# A nanobody against a NifU N-terminal domain

The target is a NifU N-terminal domain-containing protein from the Patescibacteria group, a member of a family associated with iron-sulfur cluster assembly. The sequence shown may be one domain of the protein.

Target sequence: MRGFYGEVILDHYRFPRNRGKIARADFHAEEENDFCGDMVEVSGIVKKGKIKEIKFRGKGCVISQAAASLLTCYAAKKSAAQIKKMGAEDMQKLLGINLSLTRLKCAELSLVTLKKALALKK

Starting nanobody: QVQLVESGGGLVQAGGSLRLSCAASGFTLDSEIVHWYRQAPGKEREWVAAILFFVDSTHYADSVKGRFTISRDNAKNTVYLQMNSLKPEDTAVYYCNVEEITSRRLPPNYWGQGTQVTVSA

The site was mostly helical, with exposed hydrophobic residues such as F4, Y74 and L94 bordered by charged ones such as E7, K78, D90 and K93. Both chains are numbered sequentially, without an antibody numbering scheme. All structures and binding outcomes here were predicted, and none was checked by experiment. Each design was compared with the parent sequence, the best one up to that point.

## CDR2 and CDR3 around target Y74

The first design, F54Y/H59F/E100T, performed about as well as the parent sequence in silico and was not kept. In CDR2, Y54 preserved the packing against target Y74 and L94 and added a hydrogen bond to the L94 backbone, while F59 covered target F4 and V8 as histidine had. In CDR3, T100 and S103 gained backbone hydrogen bonds to target K93 and D90, but T102 lost its packing on M86 and D90. Gains and losses may have cancelled.

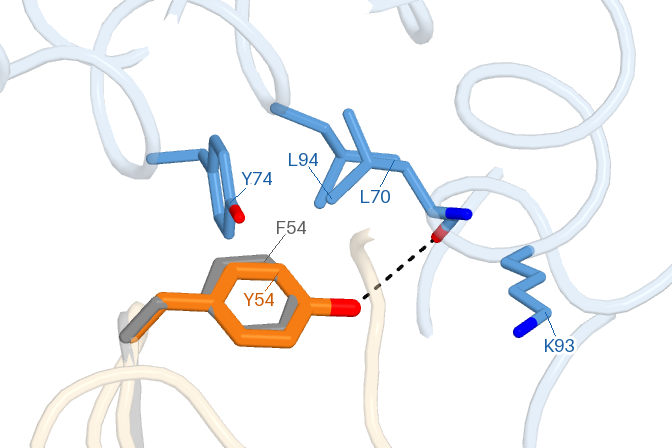
F54Y beside target L70, Y74, K93 and L94, with the old side chain gray, the new one orange and target residues blue. Only one of the repeated predictions is pictured each time, with dashes for its possible hydrogen bonds; the text follows the consensus of the predictions, so the two can differ.

F54L alone was predicted to bind far worse. The phenylalanine had rested on target Y74 and L94, and with leucine no reliable binding pose emerged. Leucine is also hydrophobic, so this patch probably needed the reach and flat face of a ring.

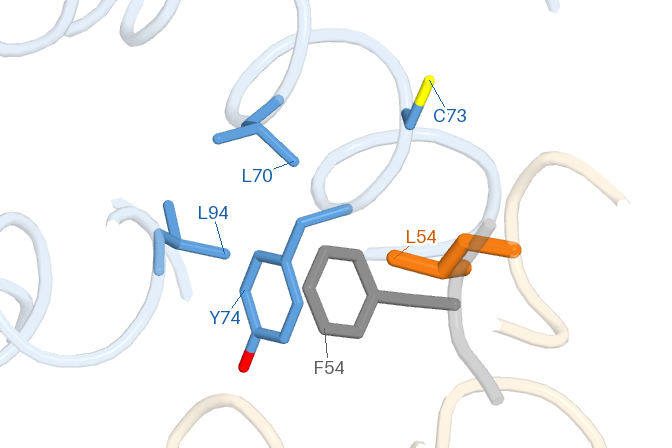
F54L with target L70, C73, Y74 and L94.

With A50W/T102F/R104E, predicted affinity fell sharply, and the complex could not be modelled with confidence. Binder A50 had packed on target F4, T102 had hydrogen-bonded to Y74, and R104 had sat near the like-charged K93. The larger rings may have crowded the interface, but no single mutation could be blamed.

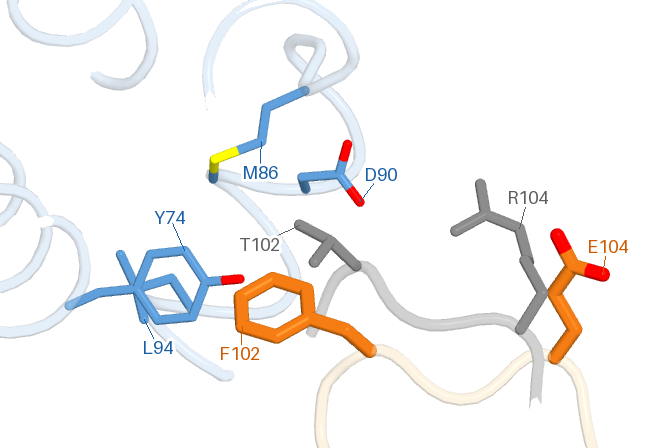
T102F and R104E near target Y74, M86, D90 and L94.

## The base of CDR3 and the aromatic patch

E99S outperformed the parent sequence in silico and replaced it. The CDR3 glutamate had only grazed target K93, and serine made no persistent contact. Elsewhere, binder I33, W47 and F54 gained packing on target F4, G3 and L70, respectively. Removing a charge that had no firm partner may have let the surrounding surface settle closer.

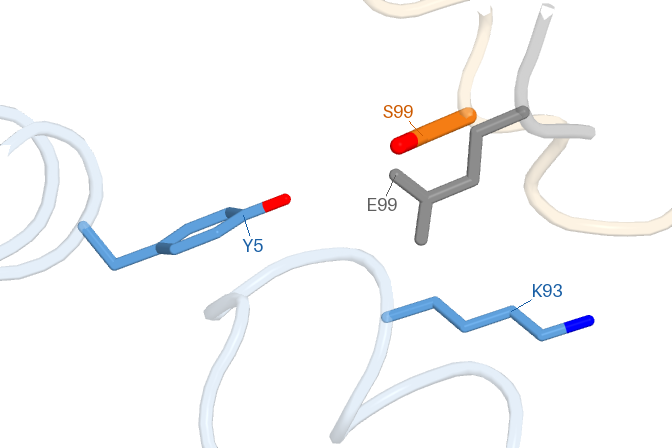
E99S with target Y5 and K93.

On this new background, F54L was again predicted to bind far worse. The ring had been touching target L70, C73, Y74 and L94, and its replacement left no dependable pose, strengthening the case for an aromatic side chain.

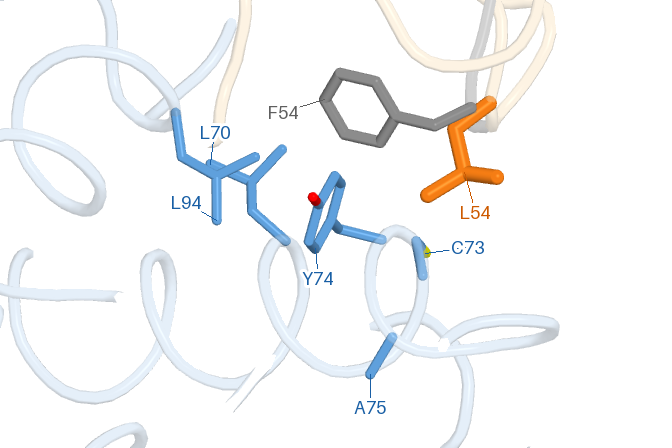
F54L among target L70, C73, Y74, A75 and L94.

S31A/S99R/T102L underperformed by a wide margin in silico. Binder A31, in CDR1, lost the serine's hydrogen bond to target K78, and L102 kept packing on Y74 and M86 but lost the hydrogen bond to Y74 and the contact with D90. R99 brought a positive charge loosely alongside target K93. Any of these changes could have contributed.

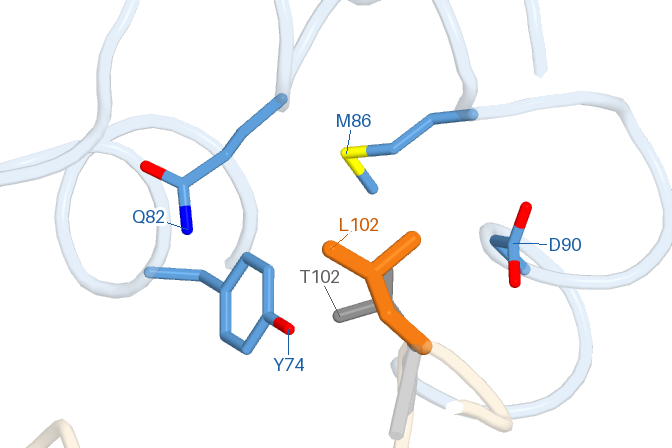
T102L with target Y74, Q82, M86 and D90.

## Side chains along the three loops

S57I caused a steep fall in predicted affinity. The CDR2 serine had only brushed target R17, yet the isoleucine variant had no confident placement. So slight a contact did not explain the loss.

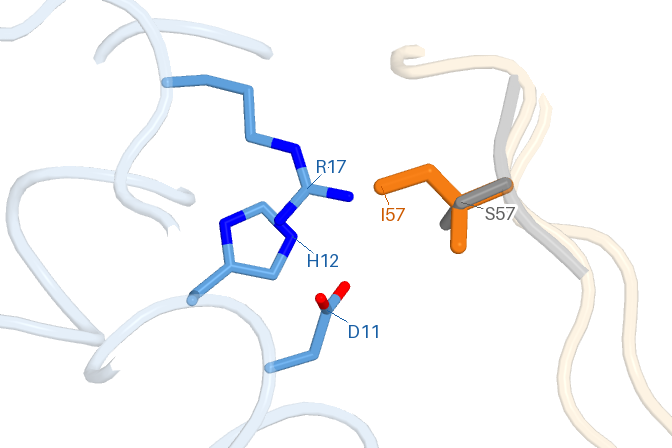
S57I, laid onto the parent's pose, near target D11, H12 and R17.

F54L/E100K/T102S was also predicted to bind far worse and gave no credible complex. It removed the ring from the target's Y74 patch, put a lysine near K93 and trimmed a threonine that had packed on M86. Since F54L had been damaging alone, little could be learned about the other mutations.

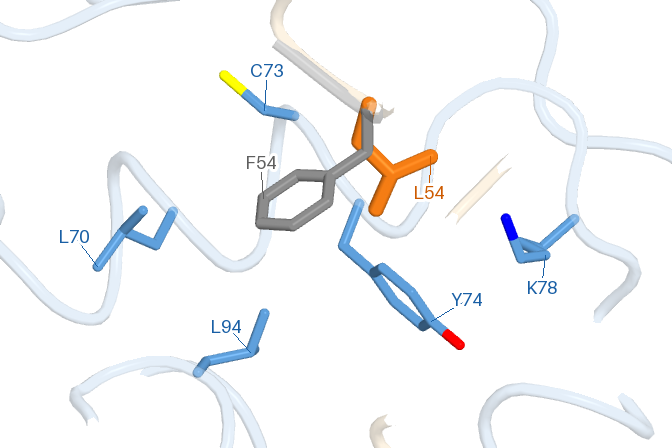
F54L, laid onto the parent's pose, with target L70, C73, Y74, K78 and L94.

I101Q strongly underperformed the parent sequence in silico. This CDR3 isoleucine had packed against target Y74, K93 and L94, whereas glutamine yielded no trustworthy pose. A polar amide was probably a poor match for the ring, the leucine and the hydrocarbon stem of the lysine.

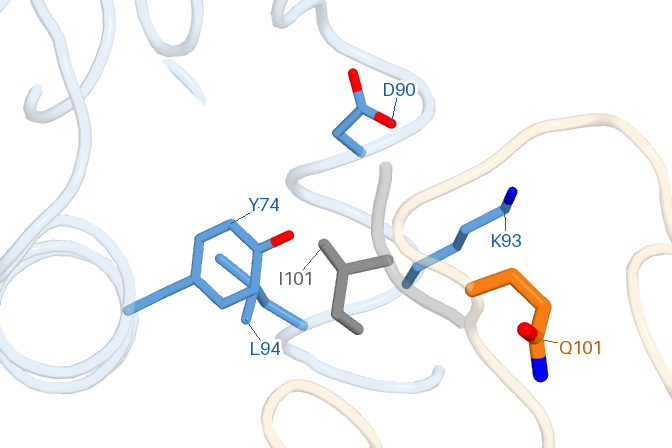
I101Q, laid onto the parent's pose, with target Y74, D90, K93 and L94.

Predicted affinity fell with S31R. Arginine formed hydrogen bonds to the backbone of target Y74 and A76, but traded the serine's bond to K78 for a close approach of like charges. Binder H59 gained packing on target E7, while R104 lost a salt bridge to D90. The electrostatic costs may have outweighed the new contacts.

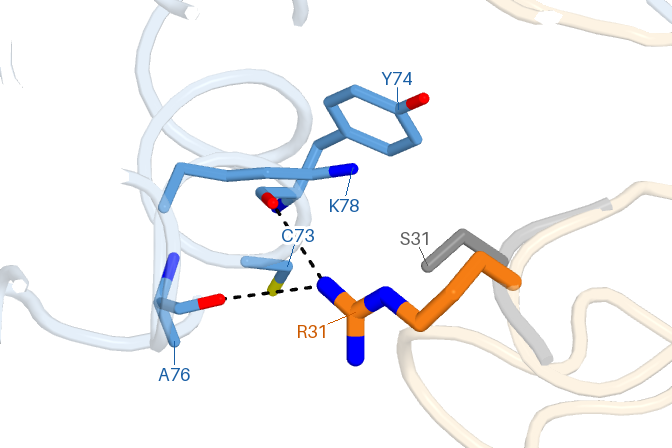
S31R with target C73, Y74, A76 and K78.

## The CDR2 edge near target R17

V55A was predicted to bind better and became the parent sequence. Valine had packed on target R17 and C73, while alanine touched only C73. Improvement despite a lost contact suggested that the branched side chain had been slightly too bulky here.

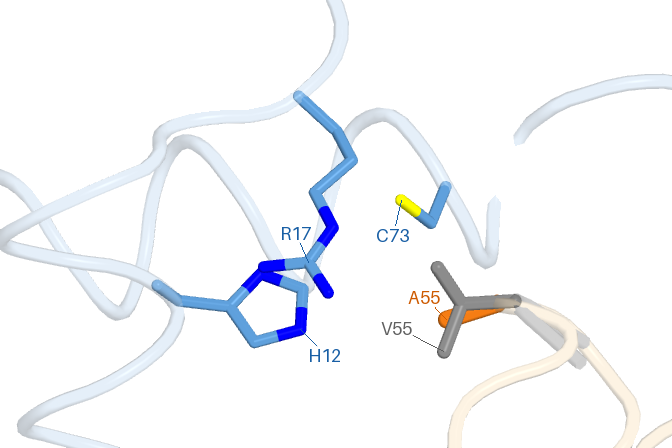
V55A with target H12, R17 and C73.

Predicted affinity rose again with S57I/S99V/L106R, and all three mutations were carried forward. Binder I57 packed on target R17, which serine had scarcely reached, and V99 packed on K93. Position 106 made no lasting contact before or after. Binder I33 gained target L94, while L52 lost V8.

S57I had been harmful on the earlier background. The smaller A55 may have made room for it, although the accompanying mutations left that explanation unproven.

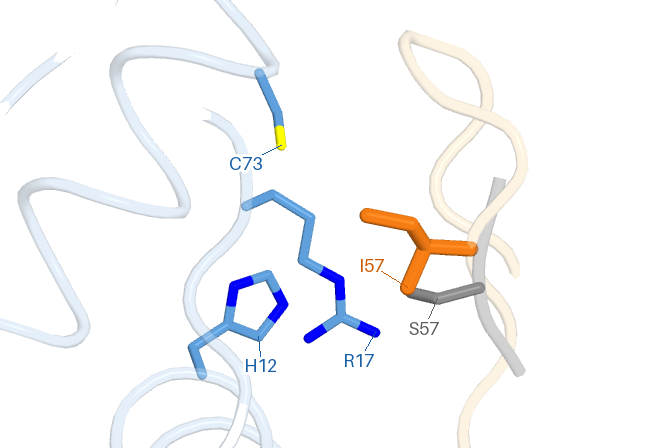
S57I with target H12, R17 and C73.

## CDR3 and the outer contacts

T102G/S103T/N109S left predicted affinity essentially unchanged and was not adopted. Binder G102 exchanged packing on target Y74 and M86 for a backbone hydrogen bond to D90. T103 only skimmed D90 and K93, and position 109 stayed clear of the target. Elsewhere, binder H59 gained packing on F4, and I101 lost its backbone bond to K93.

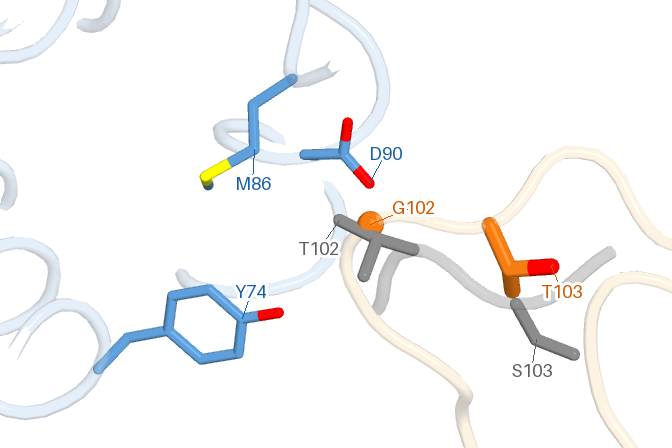
T102G and S103T near target Y74, M86 and D90.

S103T by itself was predicted to bind far worse, with no well-defined pose. The serine had made no steady target contact, so contacts offered no explanation. A branched residue here may have suited the loop only alongside the flexible G102.

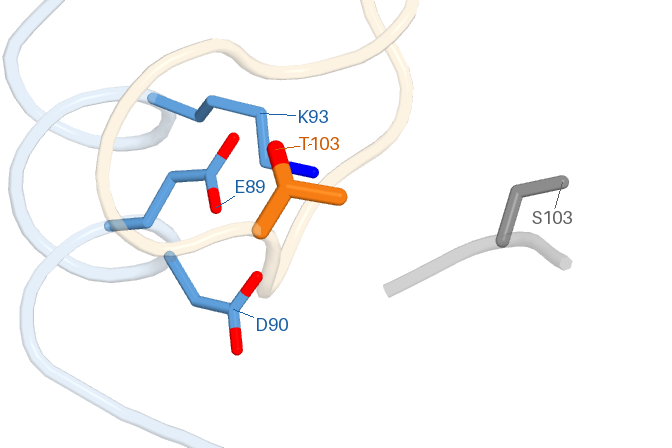
S103T, laid onto the parent's pose, near target E89, D90 and K93.

H35W/I57H/E100W performed far below the parent sequence in silico and could not be placed reliably. Binder H35 had packed on target F4, I57 had packed on R17, and E100 had made a backbone hydrogen bond to K93. The tryptophans may have been too large, but their effects could not be separated from that of I57H.

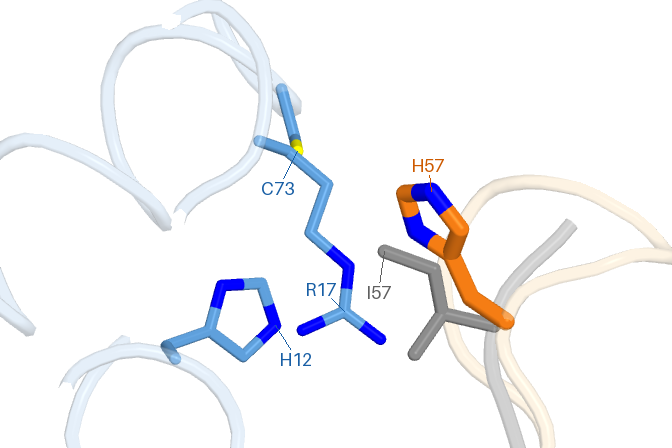
I57H with target H12, R17 and C73.

R104G lowered predicted affinity greatly. The arginine had made only glancing contact with target K85, but the glycine variant adopted a different pose, with a backbone hydrogen bond to target N98. The arginine may have helped maintain the shape of CDR3.

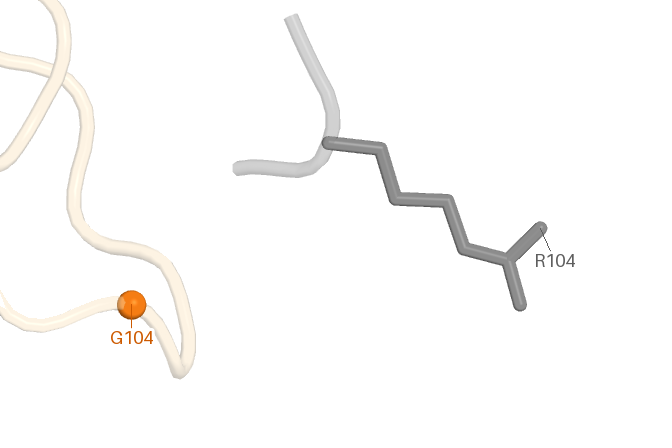
R104G, with the old binder laid onto the new pose and no target residue close enough to be drawn.

## The whole interface

The best design carried V55A/S57I/E99V/L106R. It had a confidently modelled interface and was predicted to bind far better than the starting nanobody.

Final nanobody: QVQLVESGGGLVQAGGSLRLSCAASGFTLDSEIVHWYRQAPGKEREWVAAILFFADITHYADSVKGRFTISRDNAKNTVYLQMNSLKPEDTAVYYCNVVEITSRRRPPNYWGQGTQVTVSA

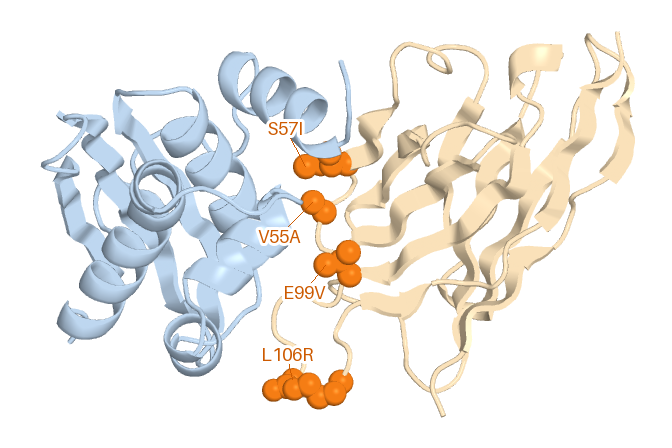
The final complex, with the target pale blue, the binder pale orange and side chains that differ from the start as orange spheres.

The predictions favored a binder that covered two hydrophobic areas. Target F4 was surrounded by binder I33, H35, W47, A50 and L52. Target Y74 and L94 called for an aromatic ring at binder position 54 and a nonpolar side chain such as isoleucine at 101.

Around these areas, the models preferred a small residue at 55 against target C73 and an uncharged one at 99. Isoleucine at 57 suited target R17 only in the later background. Binder S31 hydrogen-bonded to target K78, K65 paired with E7, and the CDR3 backbone engaged K93.

The changes to avoid, by these predictions, were leucine at 54, glutamine at 101, arginine at 31 beside target K78, and glycine at 104. Threonine at 103 was disfavored on its own, and designs adding tryptophan near target F4 fared poorly, though always in combination with other mutations.